# Reshaping a nanobody against a KaiB domain-containing protein

A phenylalanine on one strand of the target offered its backbone for hydrogen bonding, close to a helix bearing both charged and hydrophobic side chains. The target was a KaiB domain-containing protein from the Patescibacteria group, and the binder was a nanobody. All structures and binding effects described here were inferred by computation, and none was observed in an experiment.

Target sequence: METPAILTQVILFISKNSIYTEITLREFKTVILELEKSQPFKAEIIDINERPDLAEKYKIEATPTLIIGNKRFIGEPKAEDILRIVQSDTLSLPT

Starting nanobody: QVQLVESGGGLVQAGGSLRLSCAASGFTSDDYSVHWYRQAPGKEREWVAAIYSRFGSTHYADSVKGRFTISRDNAKNTVYLQMNSLKPEDTAVYYCNVWIFRIDPDVRDYWGQGTQVTVSA

Structure prediction before any mutation:
């Protein structure tokens, strides 16, 4: 539940039998590879069919759904769009 | 079978140094991260540092920044945590944690058994 303030929670909910899963994971990999350059995170990939309890806890009504910190992205991820939103709100103050 | 073996813990005086090792085996992914966590008696486990395999990015908790350095030796499949300027509050069991990214989702989170670090005043 609680993620330390400096460790961003990242959760991707999928259905692993979907014909789009490989594309989804490729876009997700792009997101996490760029995110790791700026901040620490802990990432999980959850198959809603194996963990229906977690799908219910997080109110997952469609797959894929990507949670990054307090942001939620529903539908097939587009890495460029996700990163634009996440990085505009993430402050690692260099000073 | 993924296996993680921590070593390098021990008793050290305040101001001293230790190097922890996490030797990893049993996986072939090029995309993973290695994290160090620590847990002091009566406290919650806290994140300490991470290193990411693809670009070698490193990150540190504020409480250890400037004193601890995480590094990786690819030839040995080993991650190190160099701990300098140790303080009594660094006393804890240190855990190695490996997260492996895989396209076919399965178990991706692996933990070592921990190694004790004790820093005397």
């Amino acid at each position: 539940m609680e993620t330390p303030a400096i460790l961003t929670q990242v959760i991707l909910f999928i259905s692993k039998n979907s014909i789009y899963t490989e594309i989804t994971l490729r876009e997700f990999k792009t997101v996490i590879l760029e995110l790791e350059k700026s901040q620490p995170f802990k990432a999980e990939i959850i198959d809603i069919n194996e963990r229906p309890d977690l799908a219910e806890k997080y109110k997952i009504e469609a797959t894929p759904t990507l949670i990054i910190g307090n942001k939620r992205f529903i539908g097939e991820p587009k890495a460029e769009d996700i990163l634009r939103i996440v990085q505009s709100d993430t402050l690692s103050l260099p000073t | 079978q993924v296996q993680l073996v921590e070593s390098g813990g021990g008793l050290v005086q305040a101001g001293g140094s230790l190097r922890l090792s996490c030797a990893a085996s049993g996986f072939t992914s090029d995309d993973y991260s290695v994290h160090w966590y620590r847990q002091a008696p009566g406290k919650e486990r806290e994140w300490v540092a991470a290193i990411y395999s693809r670009f070698g990015s490193t990150h540190y908790a504020d409480s250890v920044k400037g004193r601890f350095t995480i590094s990786r030796d690819n030839a040995k499949n080993t991650v190190y945590l160099q701990m300098n300027s140790l303080k009594p509050e660094d006393t804890a069991v240190y855990y190695c944690n490996v997260w492996i990214f895989r396209i076919d989702p399965d178990v991706r989170d692996y933990w070592g058994q921990g190694t004790q670090v004790t820093v005397s005043a």

Numbering runs sequentially along each chain, not by an antibody scheme. At the start, the nanobody's CDR2 loop lay against target residues Leu33 to Phe41, CDR3 reached the strand containing Ala43, and framework Trp47 rested on the target's Ile6, Leu7 and Pro40. Each step was compared with the working design, the best so far.

## Tyrosine 52 to threonine, arginine 54 to leucine, arginine 102 to glutamate

In CDR2, Tyr52 packed against the target's Glu36 and Phe41 and hydrogen-bonded to the Phe41 backbone, while Arg54 touched target Leu33, near Lys29. Arg102 in CDR3 grazed target Leu25. Introducing the three changes was predicted to lower binding. No reliable binding arrangement emerged, and the loss could not be assigned to one change.

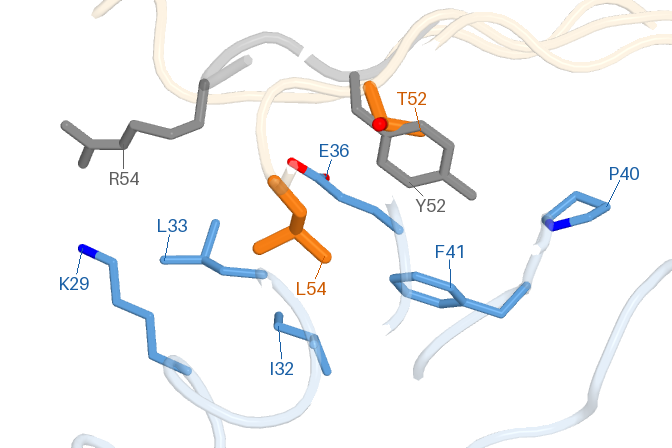
Tyrosine 52 to threonine and arginine 54 to leucine, overlaid on the earlier pose near target Lys29, Leu33, Glu36 and Phe41, with old side chains gray, new ones orange and target residues blue. The close-ups each come from a single predicted structure, whose polar contacts are dashed; the discussion ignores those that don't recur across predictions.

## Proline 105 to alanine

Pro105 in CDR3 rested against the target's Lys16. It became alanine, and the computed outcome was essentially no change in binding. Ala105 only brushed target Ile45, while the binder's Trp99 picked up target Lys42. The proline ring seemed dispensable, but the working design was kept.

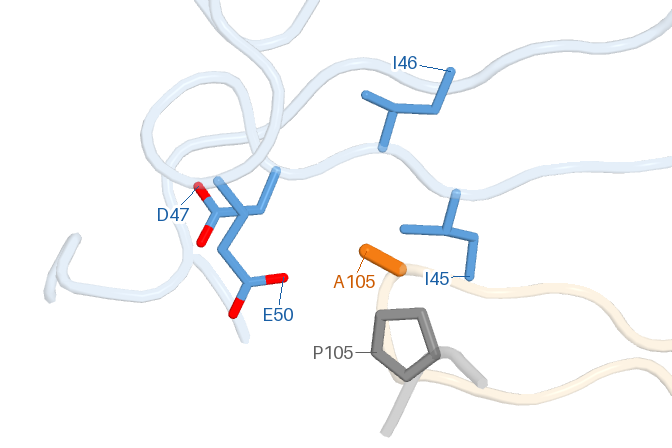
Proline 105 to alanine, with the old binder overlaid on the new pose near target Ile45, Ile46, Asp47 and Glu50.

## Arginine 108 to lysine

Arg108 in CDR3 had no lasting contact with the target. Changing it to lysine made predicted binding no different. Lysine kept the positive charge and likewise found no steady partner, so the swap probably had little to act on.

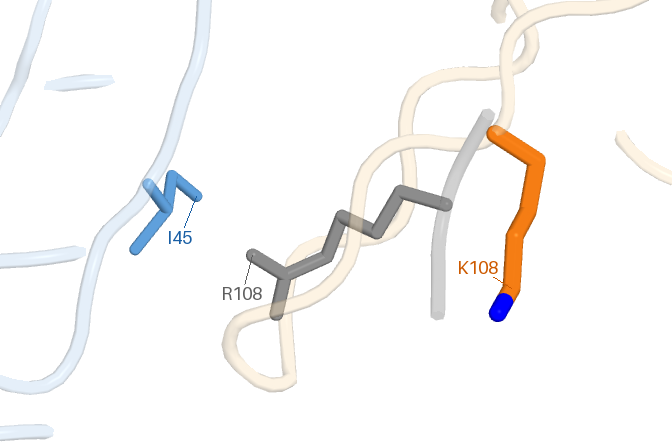
Arginine 108 to lysine, with target Ile45.

## Tyrosine 52 to aspartate

This step changed only Tyr52, the binder's contact with target Glu36 and Phe41. Honestly, the aspartate mutant looked like a step backward in the predictions. It could not be placed with confidence. Aspartate lacks the ring and reach of tyrosine, and its charge may also have clashed with Glu36.

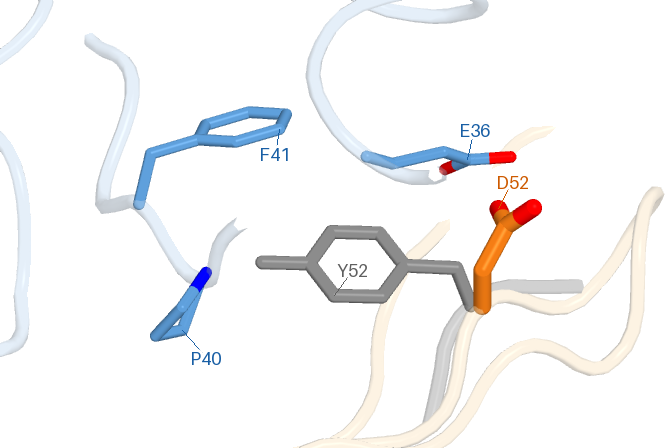
Tyrosine 52 to aspartate, overlaid on the earlier pose beside target Glu36, Pro40 and Phe41.

## Aspartate 31 to threonine, tyrosine 52 to isoleucine, histidine 59 to alanine

Asp31 in CDR1 formed a salt bridge with target Lys29, and Tyr52 held Glu36 and Phe41. His59 in CDR2 hydrogen-bonded to the target's Glu36 backbone and lay against Ser38, Gln39 and Pro40. Introducing these changes lowered predicted binding and left the pose uncertain. Three polar interactions were removed together, and any of them could have mattered.

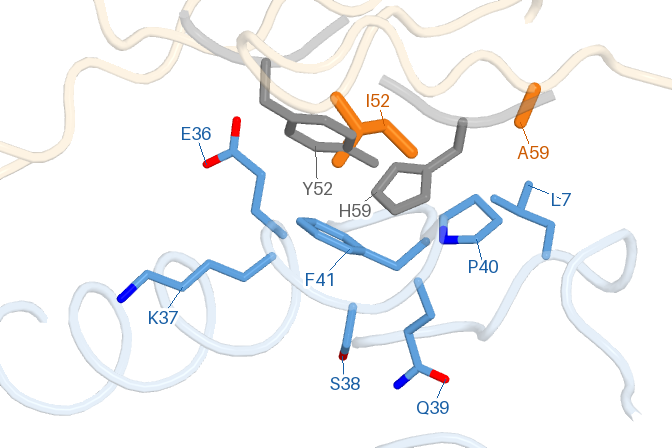
Tyrosine 52 to isoleucine and histidine 59 to alanine, along target Glu36 to Phe41.

## Arginine 54 to proline

Arg54 leaned on the target's Leu33, with its positive charge close to that of Lys29. It became proline, and the predicted outcome was an improvement. Pro54 only skimmed Leu33, and the binder's Phe55 lost contact with target Lys37. The gain therefore probably came from relieving repulsion, or perhaps from stiffening the loop. This variant became the working design.

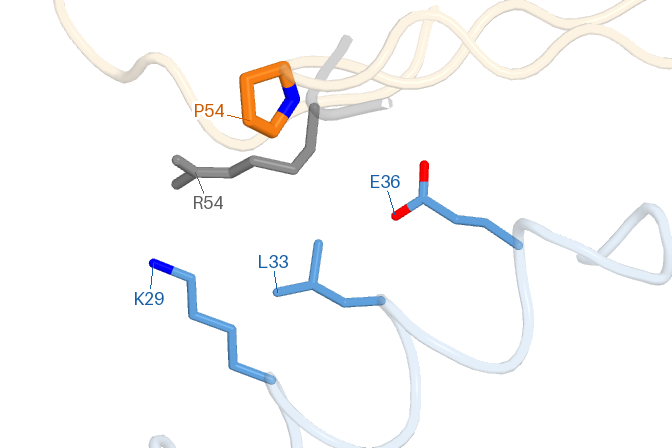
Arginine 54 to proline, near target Lys29, Leu33 and Glu36.

## Phenylalanine 55 to isoleucine

Phe55 in CDR2 now sat against target Leu33. Isoleucine in its place left modelled binding about the same. Ile55 touched both Leu33 and Glu36, suggesting that a branched hydrophobic side chain could do the ring's job. The change was not carried forward.

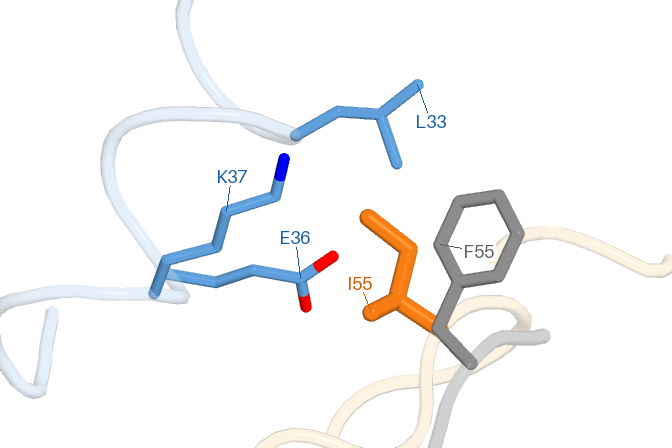
Phenylalanine 55 to isoleucine, beside target Leu33, Glu36 and Lys37.

## Serine 53 to aspartate

Ser53 in CDR2 made only glancing contact with target Glu36. The aspartate mutant looked like a large step backward in predicted binding, with no dependable pose. So light a contact did not explain the loss, although repulsion from Glu36 or a distorted loop was possible.

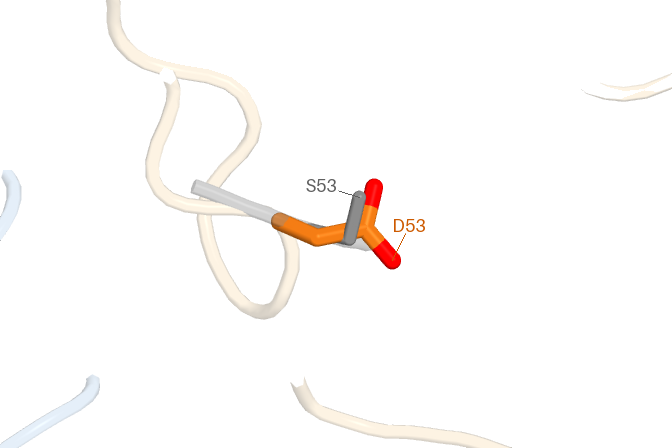
Serine 53 to aspartate, overlaid on the earlier pose, with no target residue close enough to draw.

## Aspartate 31 to leucine, serine 57 to glutamate, aspartate 109 to threonine

Asp31 and the CDR3 residue Asp109 formed salt bridges with target Lys29 and Lys42, respectively, while Ser57 in CDR2 touched target Glu36. Introducing the three changes sharply lowered predicted binding, and no convincing complex formed. Losing both bridges and placing an acid beside Glu36 were plausible causes that could not be separated.

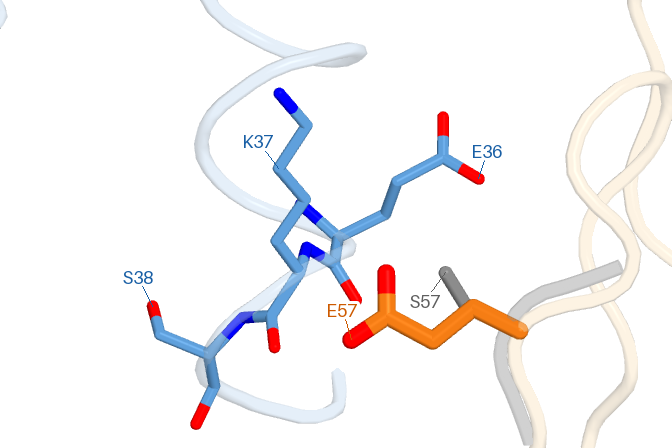
Serine 57 to glutamate, overlaid on the earlier pose near target Glu36, Lys37 and Ser38.

## Proline 105 to glycine, valine 107 to alanine, aspartate 109 to leucine

In CDR3, Pro105 touched target Lys16, Val107 packed against Ile45, and Asp109 paired with Lys42. All three were changed, and the computed outcome was a steep decline, without a trustworthy pose. A floppier loop, reduced hydrophobic contact and the missing salt bridge may each have contributed.

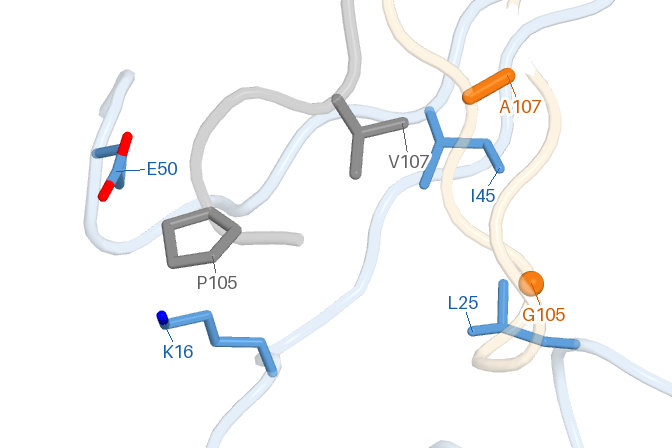
Proline 105 to glycine and valine 107 to alanine, overlaid on the earlier pose near target Lys16, Leu25, Ile45 and Glu50.

## Histidine 59 to threonine

His59 bonded to the target's Glu36 backbone and covered Ser38 to Pro40. Threonine made predicted binding much weaker, and the nanobody no longer settled in a clear position. Though polar, threonine was probably too short to supply both the hydrogen bond and the packing.

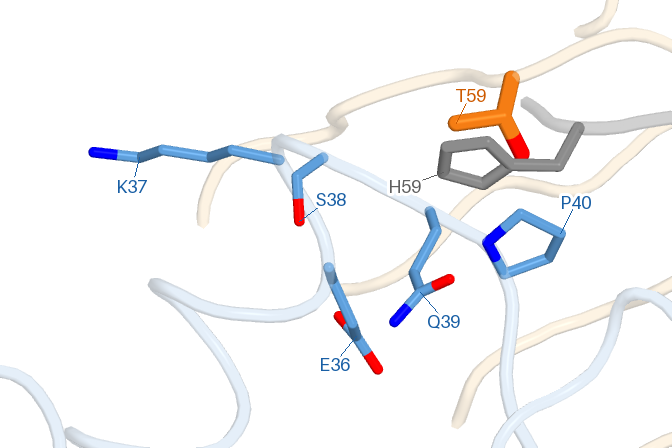
Histidine 59 to threonine, beside target Glu36 to Pro40.

## Tyrosine 52 to isoleucine

Tyr52, still against target Glu36 and Phe41, was now changed to isoleucine on its own. The mutant looked far worse in the predictions and could not be positioned reliably. Hydrophobicity alone was apparently insufficient, since isoleucine has neither a flat ring nor a hydroxyl to offer the Phe41 backbone.

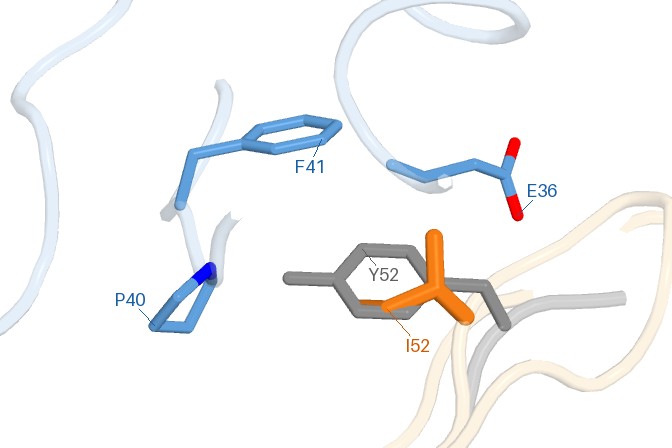
Tyrosine 52 to isoleucine, overlaid on the earlier pose beside target Glu36, Pro40 and Phe41.

## Tyrosine 52 to histidine

Here histidine took over the place of Tyr52 against target Glu36 and Phe41. Introducing it was predicted to lower binding greatly, and the pose was unresolved. Histidine is aromatic and can donate a hydrogen bond, but it is shorter, so the site seemed to need tyrosine's full reach.

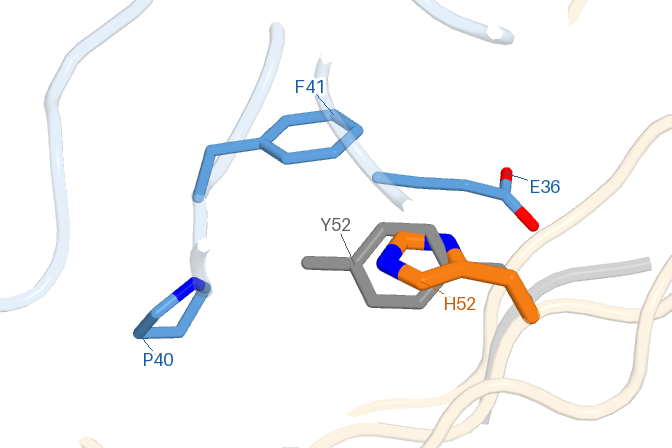
Tyrosine 52 to histidine, beside target Glu36, Pro40 and Phe41.

## Tryptophan 99 to asparagine

Trp99 in CDR3 packed against target Ile32 and Ala43 and hydrogen-bonded to the Ala43 backbone. It became asparagine, and the predicted outcome was a large improvement. Asn99 kept the hydrogen bond and lay against Lys42. Elsewhere, the binder's His35 gained contact with target Leu7, and its Phe101 with target Phe41. The small amide probably let the surfaces fit together better than the bulky indole had. This became the working design.

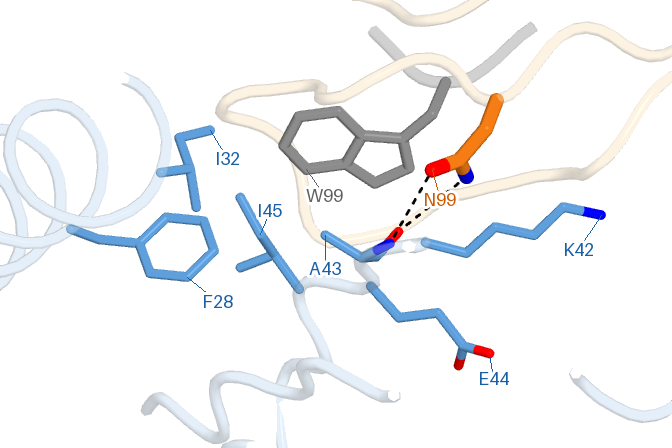
Tryptophan 99 to asparagine, near target Phe28, Ile32, Lys42 and Ala43.

## Aspartate 31 to lysine, histidine 59 to isoleucine, aspartate 109 to tryptophan

Asp31 and Asp109 still paired with target Lys29 and Lys42, and His59 still bonded to the Glu36 backbone. Replacing all three made computed binding far weaker and yielded no credible pose. The set removed those interactions and put a positive charge near Lys29, but individual effects remained unknown.

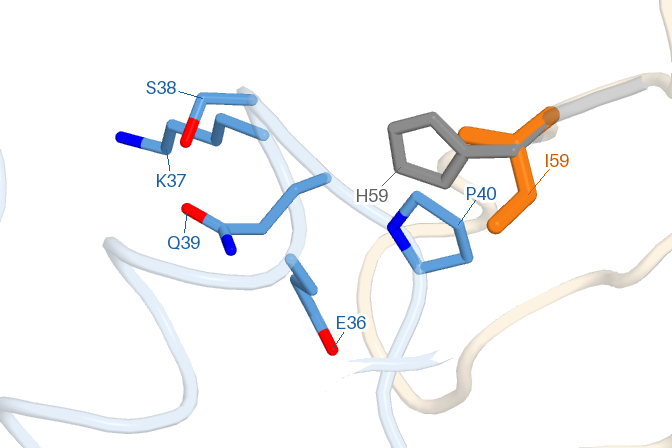
Histidine 59 to isoleucine, overlaid on the earlier pose along target Glu36 to Pro40.

## Asparagine 99 to aspartate

Asn99 touched target Lys42 and bonded to the Ala43 backbone. Honestly, the aspartate mutant looked like a setback for predicted binding. Asp99 kept both contacts and added packing on Ala43, and the binder's His59 gained a hydrogen bond to the target's Gln39 backbone. However, the His35 contact with Leu7 and the Asp109 salt bridge with Lys42 disappeared. The new acid may have competed with Asp109 for that lysine.

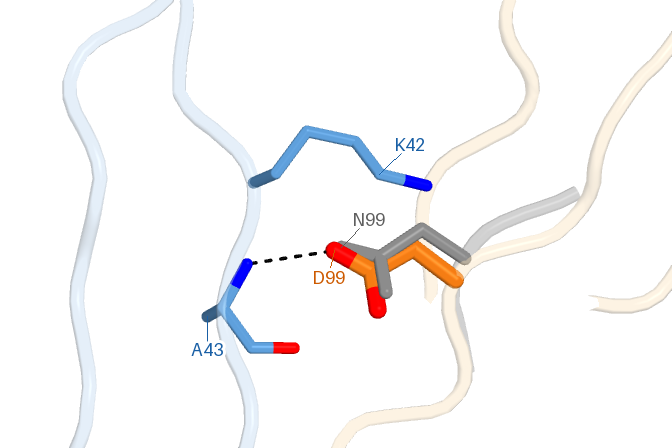
Asparagine 99 to aspartate, beside target Lys42 and Ala43.

## Phenylalanine 55 to isoleucine, asparagine 97 to glutamine, arginine 102 to glutamine

Phe55 rested on target Leu33. In CDR3, Asn97 hydrogen-bonded to target Lys42, and Arg102 grazed Ile45. Introducing the three changes raised predicted binding. Ile55 touched Leu33 and Glu36, while Gln97 and Gln102 only brushed Lys42 and Ile45, respectively. The binder's Pro54 now packed against Leu33, and Ser57 hydrogen-bonded to Glu36. A snugger CDR2 may have helped, but Ile55 alone had been neutral in an earlier design, so no single change earned the credit. All three entered the working design.

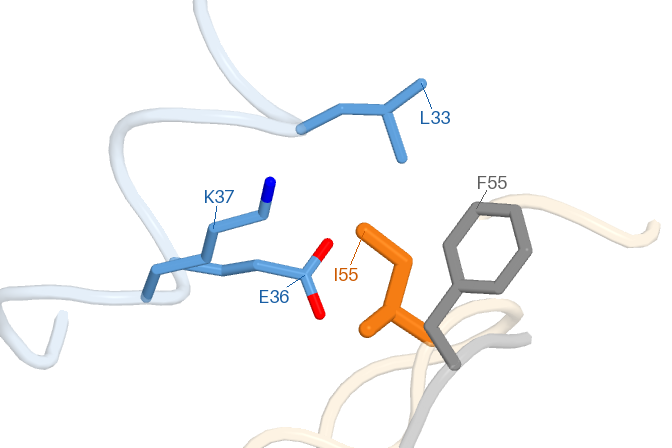
Phenylalanine 55 to isoleucine, near target Leu33, Glu36 and Lys37.

## Proline 105 to methionine

Pro105 by now lay against target Glu50. It became methionine, and the computed outcome was no appreciable change. Met105 made no steady contact, suggesting, as alanine had, that this position contributed little. Proline stayed.

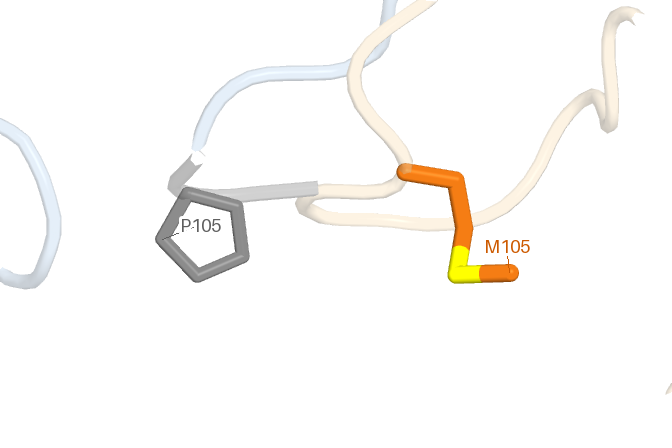
Proline 105 to methionine, with the old binder overlaid on the new pose and no target residue close enough to draw.

## The final design and what the target favors

The best design carried arginine 54 to proline, phenylalanine 55 to isoleucine, asparagine 97 to glutamine, tryptophan 99 to asparagine and arginine 102 to glutamine. Its interface was modelled with confidence, and its predicted binding was far better than the starting nanobody's.

Final nanobody: QVQLVESGGGLVQAGGSLRLSCAASGFTSDDYSVHWYRQAPGKEREWVAAIYSPIGSTHYADSVKGRFTISRDNAKNTVYLQMNSLKPEDTAVYYCQVNIFQIDPDVRDYWGQGTQVTVSA

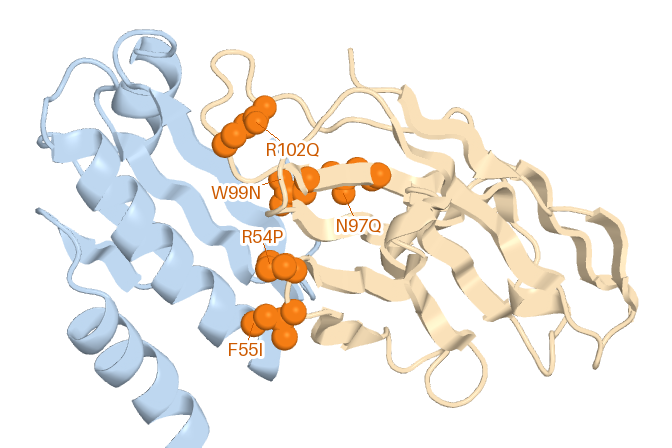
The final complex, with the target pale blue, the binder pale orange and side chains that differ from the start as orange spheres.

The predictions favored side chains that hydrogen-bonded to the target's backbone: Tyr52 to Phe41, His59 to Glu36 and Asn99 to Ala43. Position 52 needed tyrosine's long, hydroxyl-bearing ring, position 59 preferred histidine to threonine, and position 99 did best with a small neutral amide.

Around these, the models favored uncharged Pro54 and a hydrophobic residue at 55 against target Leu33. The binder's Trp47 covered target Ile6, Leu7 and Pro40, Phe101 covered Ile32, Phe41 and Ala43, and Ile103 covered Ile14 and Ile45, although these three were never varied. The salt bridges from Asp31 to target Lys29 and from Asp109 to Lys42 looked worth keeping, though they were only ever replaced alongside other changes. Positions 105 and 108 tolerated the single changes tried.

The predictions argued against positive charge near the target's Lys29, aspartate at binder positions 52, 53 or 99, tryptophan's bulk at 99, and shorter side chains at 52 or 59.